A binder for this site on the HTH rpiR-type domain-containing protein from Thomasclavelia faces a chemically mixed surface. Leucine and methionine side chains lie along the target's helices beside amides and charged groups. Covering the nonpolar atoms is generally favorable, but any polar group buried with them needs a partner to replace the water it loses.

Target sequence: MSFLVGKYKDKVFKKSDSYLFIKYCEVEDNGVMKIKLHQLINHAQTETVHYLLAKYLLANINDINHLSINKVVEDTLISKTSVLKFCNYFGYDSWKQFCNNLQAEYLMEQQRLASLKMNAKLMFIKDSLKDYLKLKDEFFYEVEKTITYSKIKKFARELYKADKVFIIGEICEISLFYELQDILSYNQKKVILPRYLNKKDFDSQINNIDQETLIIVCDGLHCYQDFIYYSSINSGYDHSSLFRNNKKIFIGQKSNIQSDDLITFELPFSFNEYFIRLAITDFIYKTITYYLYRYCDDNK

Starting minibinder, 75 residues: SSFSKEDIELAVELQYLARRFSIESLVKGKLIVPDNYFDEDDRLIMDIDRGDSTERLEFKDFKEAIRKVRELAAE

Structure prediction before any mutation:
């Protein structure tokens, strides 16, 4: 969604391209907690406190605001002290603060779910699938004019030149880069897909980023640019100096980044976030395909 | 017998504006979330969630729902 009002573009990106990155550095305190809980489910041992609490909280997320800490203790047999330490690990000072922030996140995700259900209904009610596909074809016709073969080759060449890559984006946008991470490893390149557990953990990941690291900013949805902008005004915190001199690549709609060393892969405008996400995925996959063809030796 | 191209574009616009409003309300500390969906009778519904309560509205078309979101944003 490249809807952002010109006033946000002018204010945020004239100051620094790091406003976007600052917000991802601060997301640990108020970020996507549901995704962090899923990360615990996926990676923690099944008998640990973190695993058991993550499982319990995800199962009860619909009623998180009515869930007392005593009920959690009763149902999980995990001590109140351990539950509070769990909240503190993610940057919350109390059970109430944790639940309030999780409820806000849940409501925002319910709105996203409602939108997905509406889009599904639009696709499959009567002949609406034909009209949906026509809109998609029209949008991808514009994408082909913008994301040319020359741009695919340019992106692949920049990836080949880089020894380290760091991805900035929403968790769902970062997930689009897992196959890129795997493919670049054939040339012993490090692609860093950051995890957002807490500030200390995130800081440890960025301490190894140097000025030679290629920064990829993937921001096709613009939803977090508005949130990042408003939060930055209120926080006053600025990490922009950390990555000021890095080469940057932007992938998305209408970049607001002001930087001397920026390459932009700008997509055409669409209100439909699925079309934008498909276009980003298509660009990445075509780039991976060209990278494999051009830079990965077939010698077995 | 199907949604027109205009209807689909308006539905996407509604979803975009509702999400933008929700983000802005969260930043202001209000947390007002309009959820738009079709019920089982294919009526266009908006549930406006304010944390402690939910107001349910029905709209004849996407244009009326978009107008409501803009009213919420104008406060």
């Amino acid at each position: 969604m490249s809807f952002l009002v010109g006033k946000y573009k002018d204010k945020v990106f004239k100051k620094s391209d790091s406003y976007l990155f600052i917000k991802y550095c601060e997301v640990e305190d108020n970020g996507v907690m549901k995704i962090k809980l899923h990360q615990l489910i996926n990676h923690a041992q099944t008998e640990t406190v973190h695993y058991l609490l993550a499982k319990y909280l995800l199962a009860n997320i619909n009623d998180i605001n009515h869930l007392s800490i005593n009920k959690v203790v009763e149902d999980t047999l995990i001590s109140k002290t351990s539950v509070l330490k769990f909240c503190n690990y993610f940057g919350y000072d109390s059970w109430k603060q944790f639940c309030n922030n999780l409820q806000a996140e849940y409501l925002m995700e319910q709105q996203r779910l409602a939108s997905l259900k509406m889009n599904a209904k639009l696709m499959f009610i009567k002949d609406s699938l034909k009209d949906y596909l026509k809109l998609k074809d029209e949008f991808f016709y514009e994408v082909e004019k913008t994301i040319t073969y020359s741009k695919i080759k340019k992106f692949a060449r920049e990836l080949y030149k880089a020894d380290k890559v760091f991805i900035i984006g929403e968790i769902c946008e970062i997930s689009l880069f897992y196959e890129l991470q795997d493919i670049l490893s054939y040339n012993q390149k490090k692609v860093i897909l950051p995890r957002y557990l807490n500030k200390k953990d995130f800081d440890s990941q960025i301490n190894n980023i140097d000025q030679e690291t290629l920064i990829i900013v993937c921001d096709g949805l613009h939803c977090y640019q508005d949130f990042i902008y408003y939060s930055s005004i209120n926080s006053g915190y600025d990490h922009s100096s950390l990555f000021r001199n890095n080469k940057k690549i932007f992938i998305g709609q209408k970049s607001n980044i002001q930087s001397d060393d920026l390459i932009t892969f700008e997509l055409p405008f669409s209100f439909n976030e699925y079309f934008i996400r498909l276009a980003i995925t298509d660009f990445i996959y075509k780039t991976i395909t060209y990278y494999l063809y051009r830079y990965c030796d077939d010698n077995k | 017998s199907s949604f027109s191209k205009e209807d689909i574009e308006l539905a996407v616009e509604l979803q975009y504006l509702a999400r933008r409003f929700s983000i802005e309300s969260l930043v202001k500390g209000k947390l007002i979330v309009p959820d738009n969906y079709f019920d089982e009778d294919d009526r266009l519904i908006m549930d406006i969630d304010r944390g402690d309560s939910t107001e349910r509205l029905e709209f004849k078309d996407f244009k009326e729902a978009i107008r409501k979101v803009r009213e919420l944003a104008a406060e």

All structures and binding effects described here are predicted rather than measured. Each trial mutates the reference, meaning the best design so far, and is compared with it.

## Trial 1: Q15Y/A18L/F38M

Predicted affinity decreases with Q15Y/A18L/F38M. In the reference, the binder's first helix hydrogen-bonds to target Asn119 through Gln15 and to target Gln111 through the Ala18 backbone. Binder Phe38, on the first strand, covers target Met118, Lys121 and Leu122. The variant cannot be placed reliably, and the effects of its mutations cannot be separated.

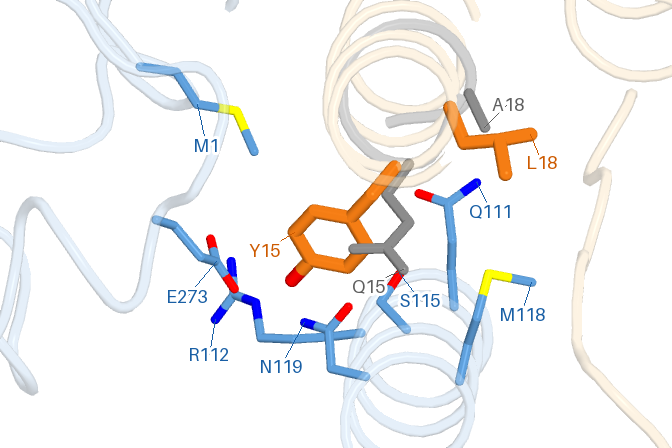
Q15Y/A18L overlaid on the reference pose near target Gln111, Ser115, Met118 and Asn119, with old side chains gray, new ones orange and target residues blue. These views use one predicted model apiece and draw its polar contacts as dashes; only those that persist from model to model count as bonds in the text.

## Trial 2: D42W

D42W is predicted to be very harmful. Binder Asp42, on the second strand, forms a salt bridge with target Lys121. The variant's binding geometry is uncertain, but exchanging a carboxylate for a bulky, neutral indole probably deprives that lysine of a useful countercharge.

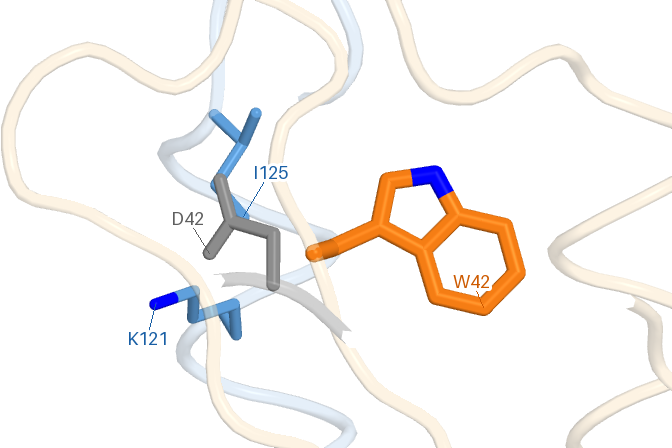
D42W overlaid on the reference pose, with target Lys121 and Ile125.

## Trial 3: L31I

The calculation disfavors L31I. Leu31 sits in a binder loop against target Ala104 and Leu107. Isoleucine is similarly hydrophobic but branches closer to the backbone, so shape may be the difficulty, although there is no dependable model of its contacts.

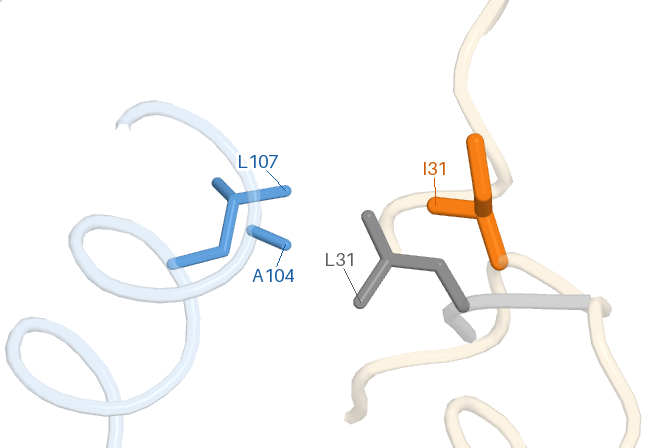
L31I overlaid on the reference pose, with target Ala104 and Leu107.

## Trial 4: K5V

With K5V, predicted affinity decreases. Lys5, early in the binder's first helix, both rests against target Leu135 and pairs with target Glu138. Valine is shorter and uncharged, which suggests a cost from losing reach and the salt bridge. Where it would sit remains unresolved.

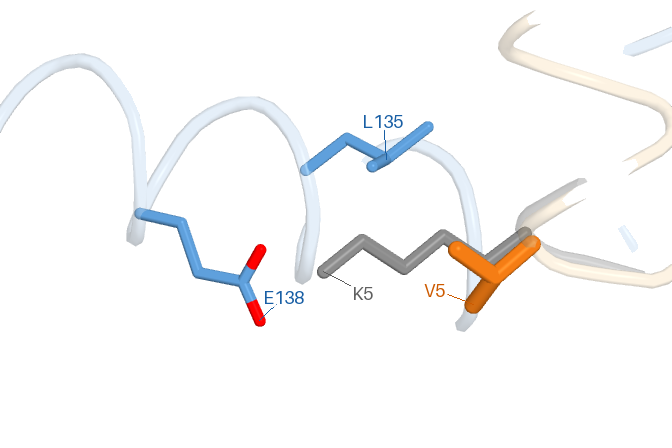
K5V overlaid on the reference pose, with target Leu135 and Glu138.

## Trial 5: S1Y/Q15Y/Y16N

S1Y/Q15Y/Y16N is strongly disfavored by the calculation. In the reference, binder Ser1 grazes target Lys126, Gln15 bonds to target Asn119, and Tyr16 lies against target Phe271. No trustworthy pose emerges for the variant. Tyrosine at position 15 again appears in a disfavored combination, but neither trial isolates it.

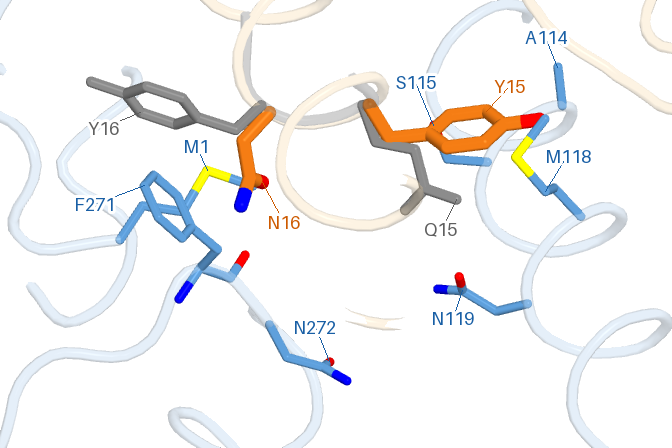
Q15Y/Y16N overlaid on the reference pose, with target residues including Ser115, Asn119 and Phe271.

## Trial 6: F3H

Predicted affinity decreases sharply with F3H. Phe3, at the start of the binder's first helix, contacts target Leu122 and Ile125. A polar imidazole may suit these aliphatic neighbors poorly, though the variant's placement is too uncertain to confirm this. The starting design remains the reference.

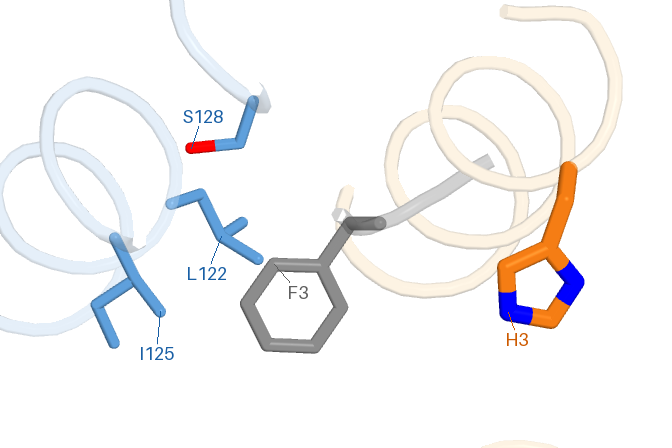
F3H overlaid on the reference pose, with target Leu122, Ile125 and Ser128.

## Trial 7: D49N

D49N is predicted to be helpful and is carried forward. Asp49, on the binder's second strand, lies against target Leu107, whereas Asn49 has no consistent target partner in the shifted pose. Removing a charge beside a hydrophobic side chain may lower the cost of shedding water on binding.

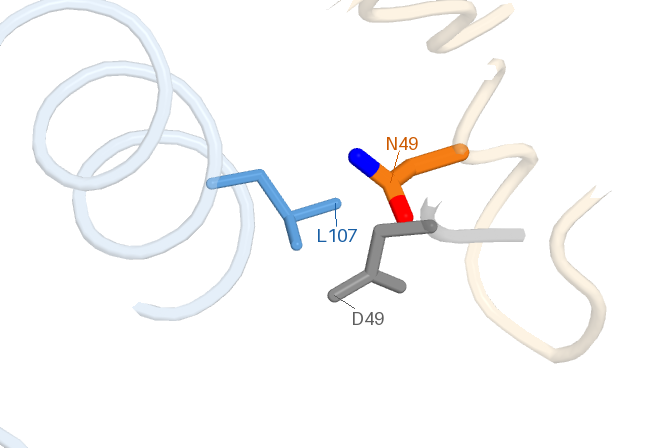
D49N beside target Leu107.

## Trial 8: A18L

On its own, A18L is disfavored by the calculation. The backbone hydrogen bond from binder Ala18 to target Gln111 gives way to a glancing contact. As the binder moves, its Arg19 gains a salt bridge with target Glu28 but loses a bond to the target Met108 backbone, and its Asp35 leaves Gln111. Leucine seems too bulky to preserve the fit around that glutamine.

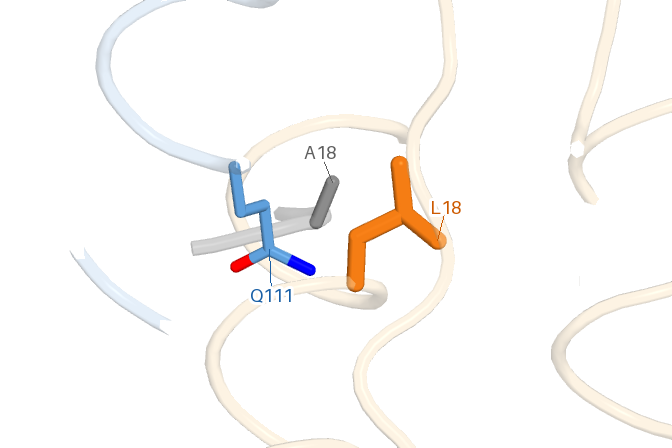
A18L beside target Gln111.

## Trial 9: Q15S/Y16R/F38Y

Q15S/Y16R/F38Y is predicted to be harmful. In an altered pose, binder Ser15 hydrogen-bonds to target Ser115 but lacks glutamine's contacts with target Met118 and Asn119. Binder position 16 trades a faint contact with target His222 for one with Phe269, while Tyr38 keeps target Met118 and Lys121 but loses Leu122. The losses at either 15 or 38 could contribute.

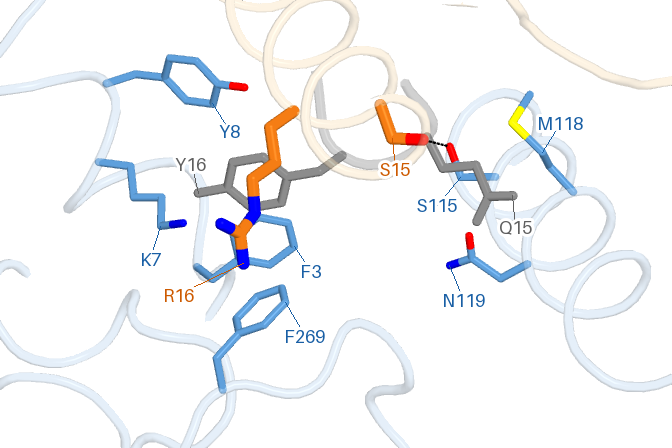
Q15S/Y16R with target residues including Ser115, Met118, Asn119 and Phe269.

## Trial 10: S1D

S1D is predicted to be harmless, with no gain, and is not kept. The binder's first residue skims target Lys126 as serine and, after a change in pose, Ile125 as aspartate. Such marginal contact may explain why the added charge matters little.

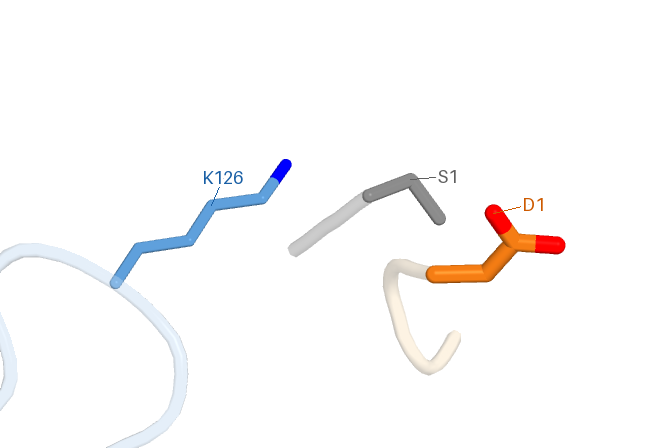
S1D near target Lys126.

## Trial 11: D39Q

D39Q decreases predicted affinity. Neither residue at this position on the binder's first strand holds a steady target contact, so local contacts do not explain the result. The effect may be indirect: the binder repositions, its Phe38 leaves target Met118 and Lys121, and its Asp42 loses the Lys121 salt bridge. New contacts from binder Ile8 and Arg19 apparently do not compensate.

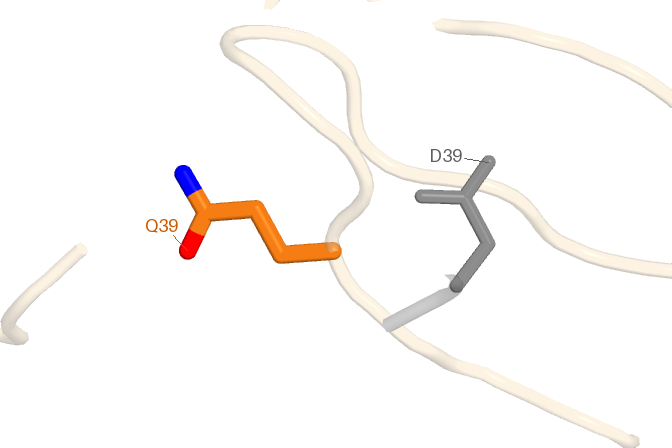
D39Q, with the reference binder overlaid on the new pose and no target residue near enough to draw.

## Trial 12: L31Y

Predicted affinity is essentially unchanged by L31Y, so the reference keeps leucine. Binder Tyr31 retains the contacts with target Ala104 and Leu107 and adds Gln103, while the pose adjusts and binder Arg19 loses its bond to the target Met108 backbone. Taken with L31I, this suggests that the position tolerates extra bulk better than branching near the backbone.

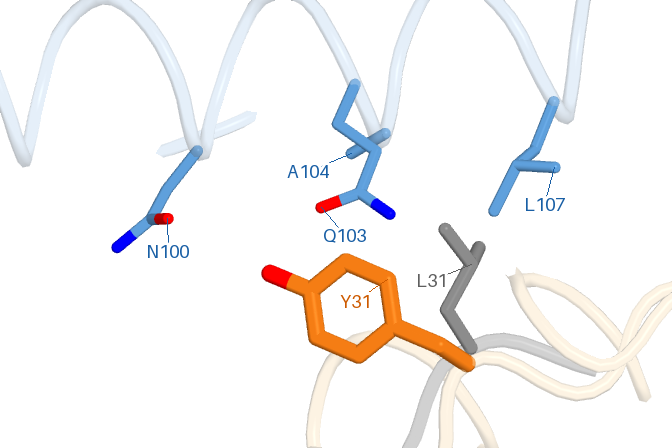
L31Y with target Asn100, Gln103, Ala104 and Leu107.

## Trial 13: F3S

The calculation favors F3S, which joins D49N in the reference. Binder Phe3 leans on target Leu122, whereas Ser3 makes no lasting contact. The binder resettles, with its Ser4 hydrogen-bonding to target Asp131, its Lys5 touching that same aspartate, and its Ile8 meeting target Ser128. A small residue may allow a seating that the rings of phenylalanine and histidine hinder, although histidine is tested only without D49N.

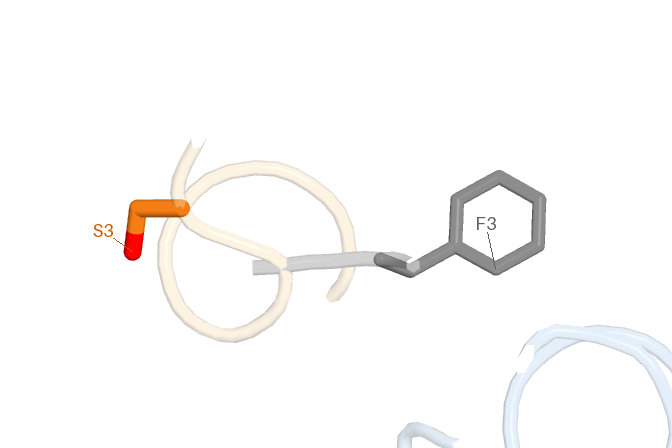
F3S, with the earlier binder overlaid on the new pose and no target residue within drawing range.

## Trial 14: Y16R/E24K/D35A

Predicted affinity increases with Y16R/E24K/D35A, and all three mutations are carried forward. Binder position 16 gives up packing against target Phe271 and only brushes Phe269. Farther along the helix, Lys24 lies against target Leu20, where Glu24 had only a slight contact with target Lys11. Binder Ala35 keeps aspartate's contact with target Gln111, without the charge.

In the new pose, binder Ile8, Val12 and Val27 gain target Phe271, Phe269 and Lys23 respectively, while the contacts with target Asp131 disappear. Better nonpolar packing along the helix may account for the gain, but no single mutation can be credited.

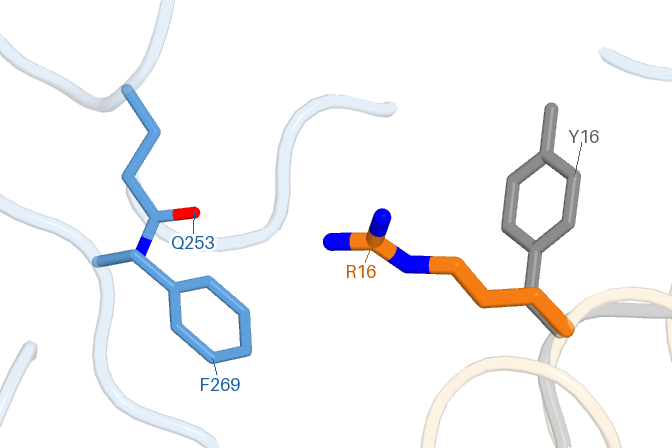
Y16R, with the earlier binder overlaid on the new pose near target Gln253 and Phe269.

## Trial 15: Q15T

Q15T is predicted to be very harmful and is not kept. Binder Thr15 still touches target Ser115, but the hydrogen bond to target Asn119 is gone, and binder Val27 moves off target Leu20. Threonine is polar but probably too short to replace glutamine. A need for a long amide would also fit the disfavored combinations containing serine or tyrosine here.

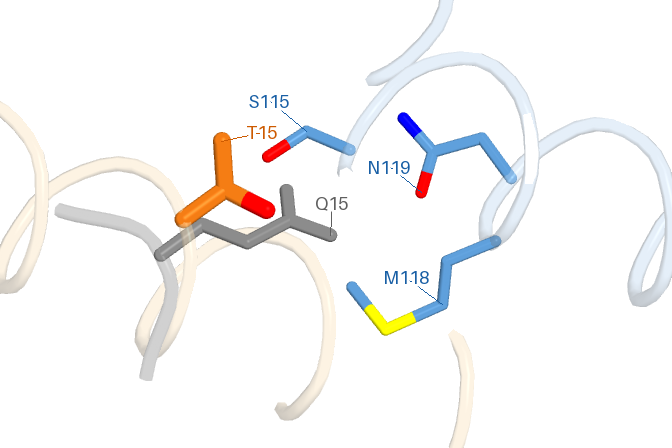
Q15T with target Ser115, Met118 and Asn119.

## Trial 16: F62D

The calculation strongly disfavors F62D. Phe62 reaches from the binder's second helix to target Met118, and the variant yields no reliable complex. Aspartate probably replaces a good aromatic-methionine contact with a poorly solvated charge, and it might also disturb the binder's own core.

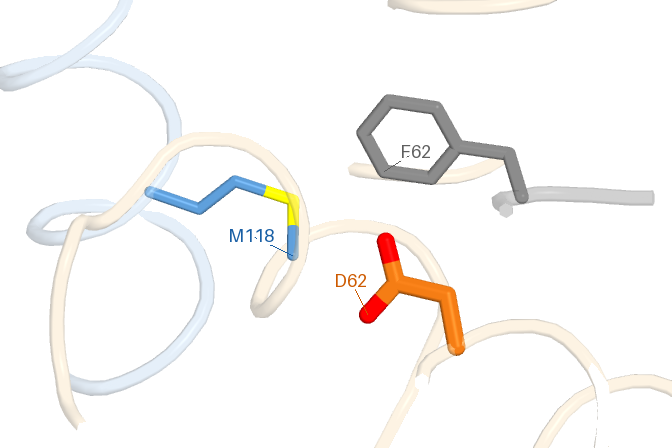
F62D overlaid on the reference pose, with target Met118.

## What the target wants from a binder

The best design in the series is that of trial 14, carrying F3S/Y16R/E24K/D35A/D49N. Its predicted affinity is far higher than that of the starting design, and its interface is modelled with confidence.

Final sequence: SSSSKEDIELAVELQRLARRFSIKSLVKGKLIVPANYFDEDDRLIMDINRGDSTERLEFKDFKEAIRKVRELAAE

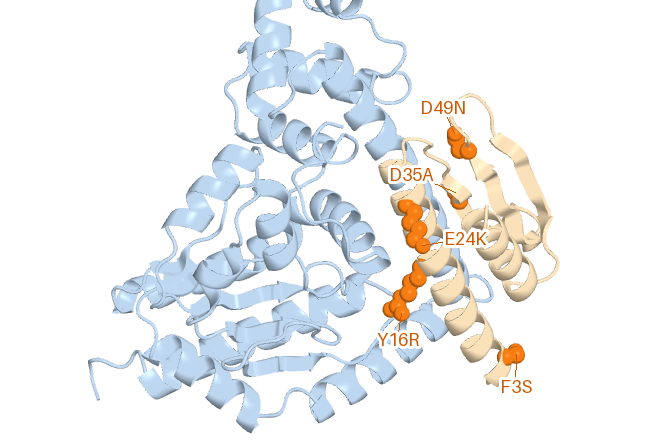
The whole final complex, with the target pale blue, the binder pale orange and side chains that differ from the start as orange spheres.

The predictions favor specific partners for the target's polar groups: a long amide at binder position 15 for target Asn119, a carboxylate at 42 for target Lys121, and a small residue at 18, whose backbone bonds to target Gln111. They also favor keeping binder Asp39, whose backbone reaches target Lys121 in the final model.

For the nonpolar surface, they favor phenylalanine at binder position 62 against target Met118, and leucine or tyrosine at 31 against target Ala104 and Leu107. The best design also covers target Met118 and Leu122 with Phe38, and target Phe271 and Phe269 with Ile8 and Val12, though none of these binder positions is tested alone. Serine at 3 and neutral asparagine at 49 are preferred even without steady target contacts.

By the same predictions, the binder changes to avoid are shortening Gln15, enlarging Ala18, removing the charge at 42 or adding one at 62, and placing isoleucine at 31, valine at 5 or histidine at 3.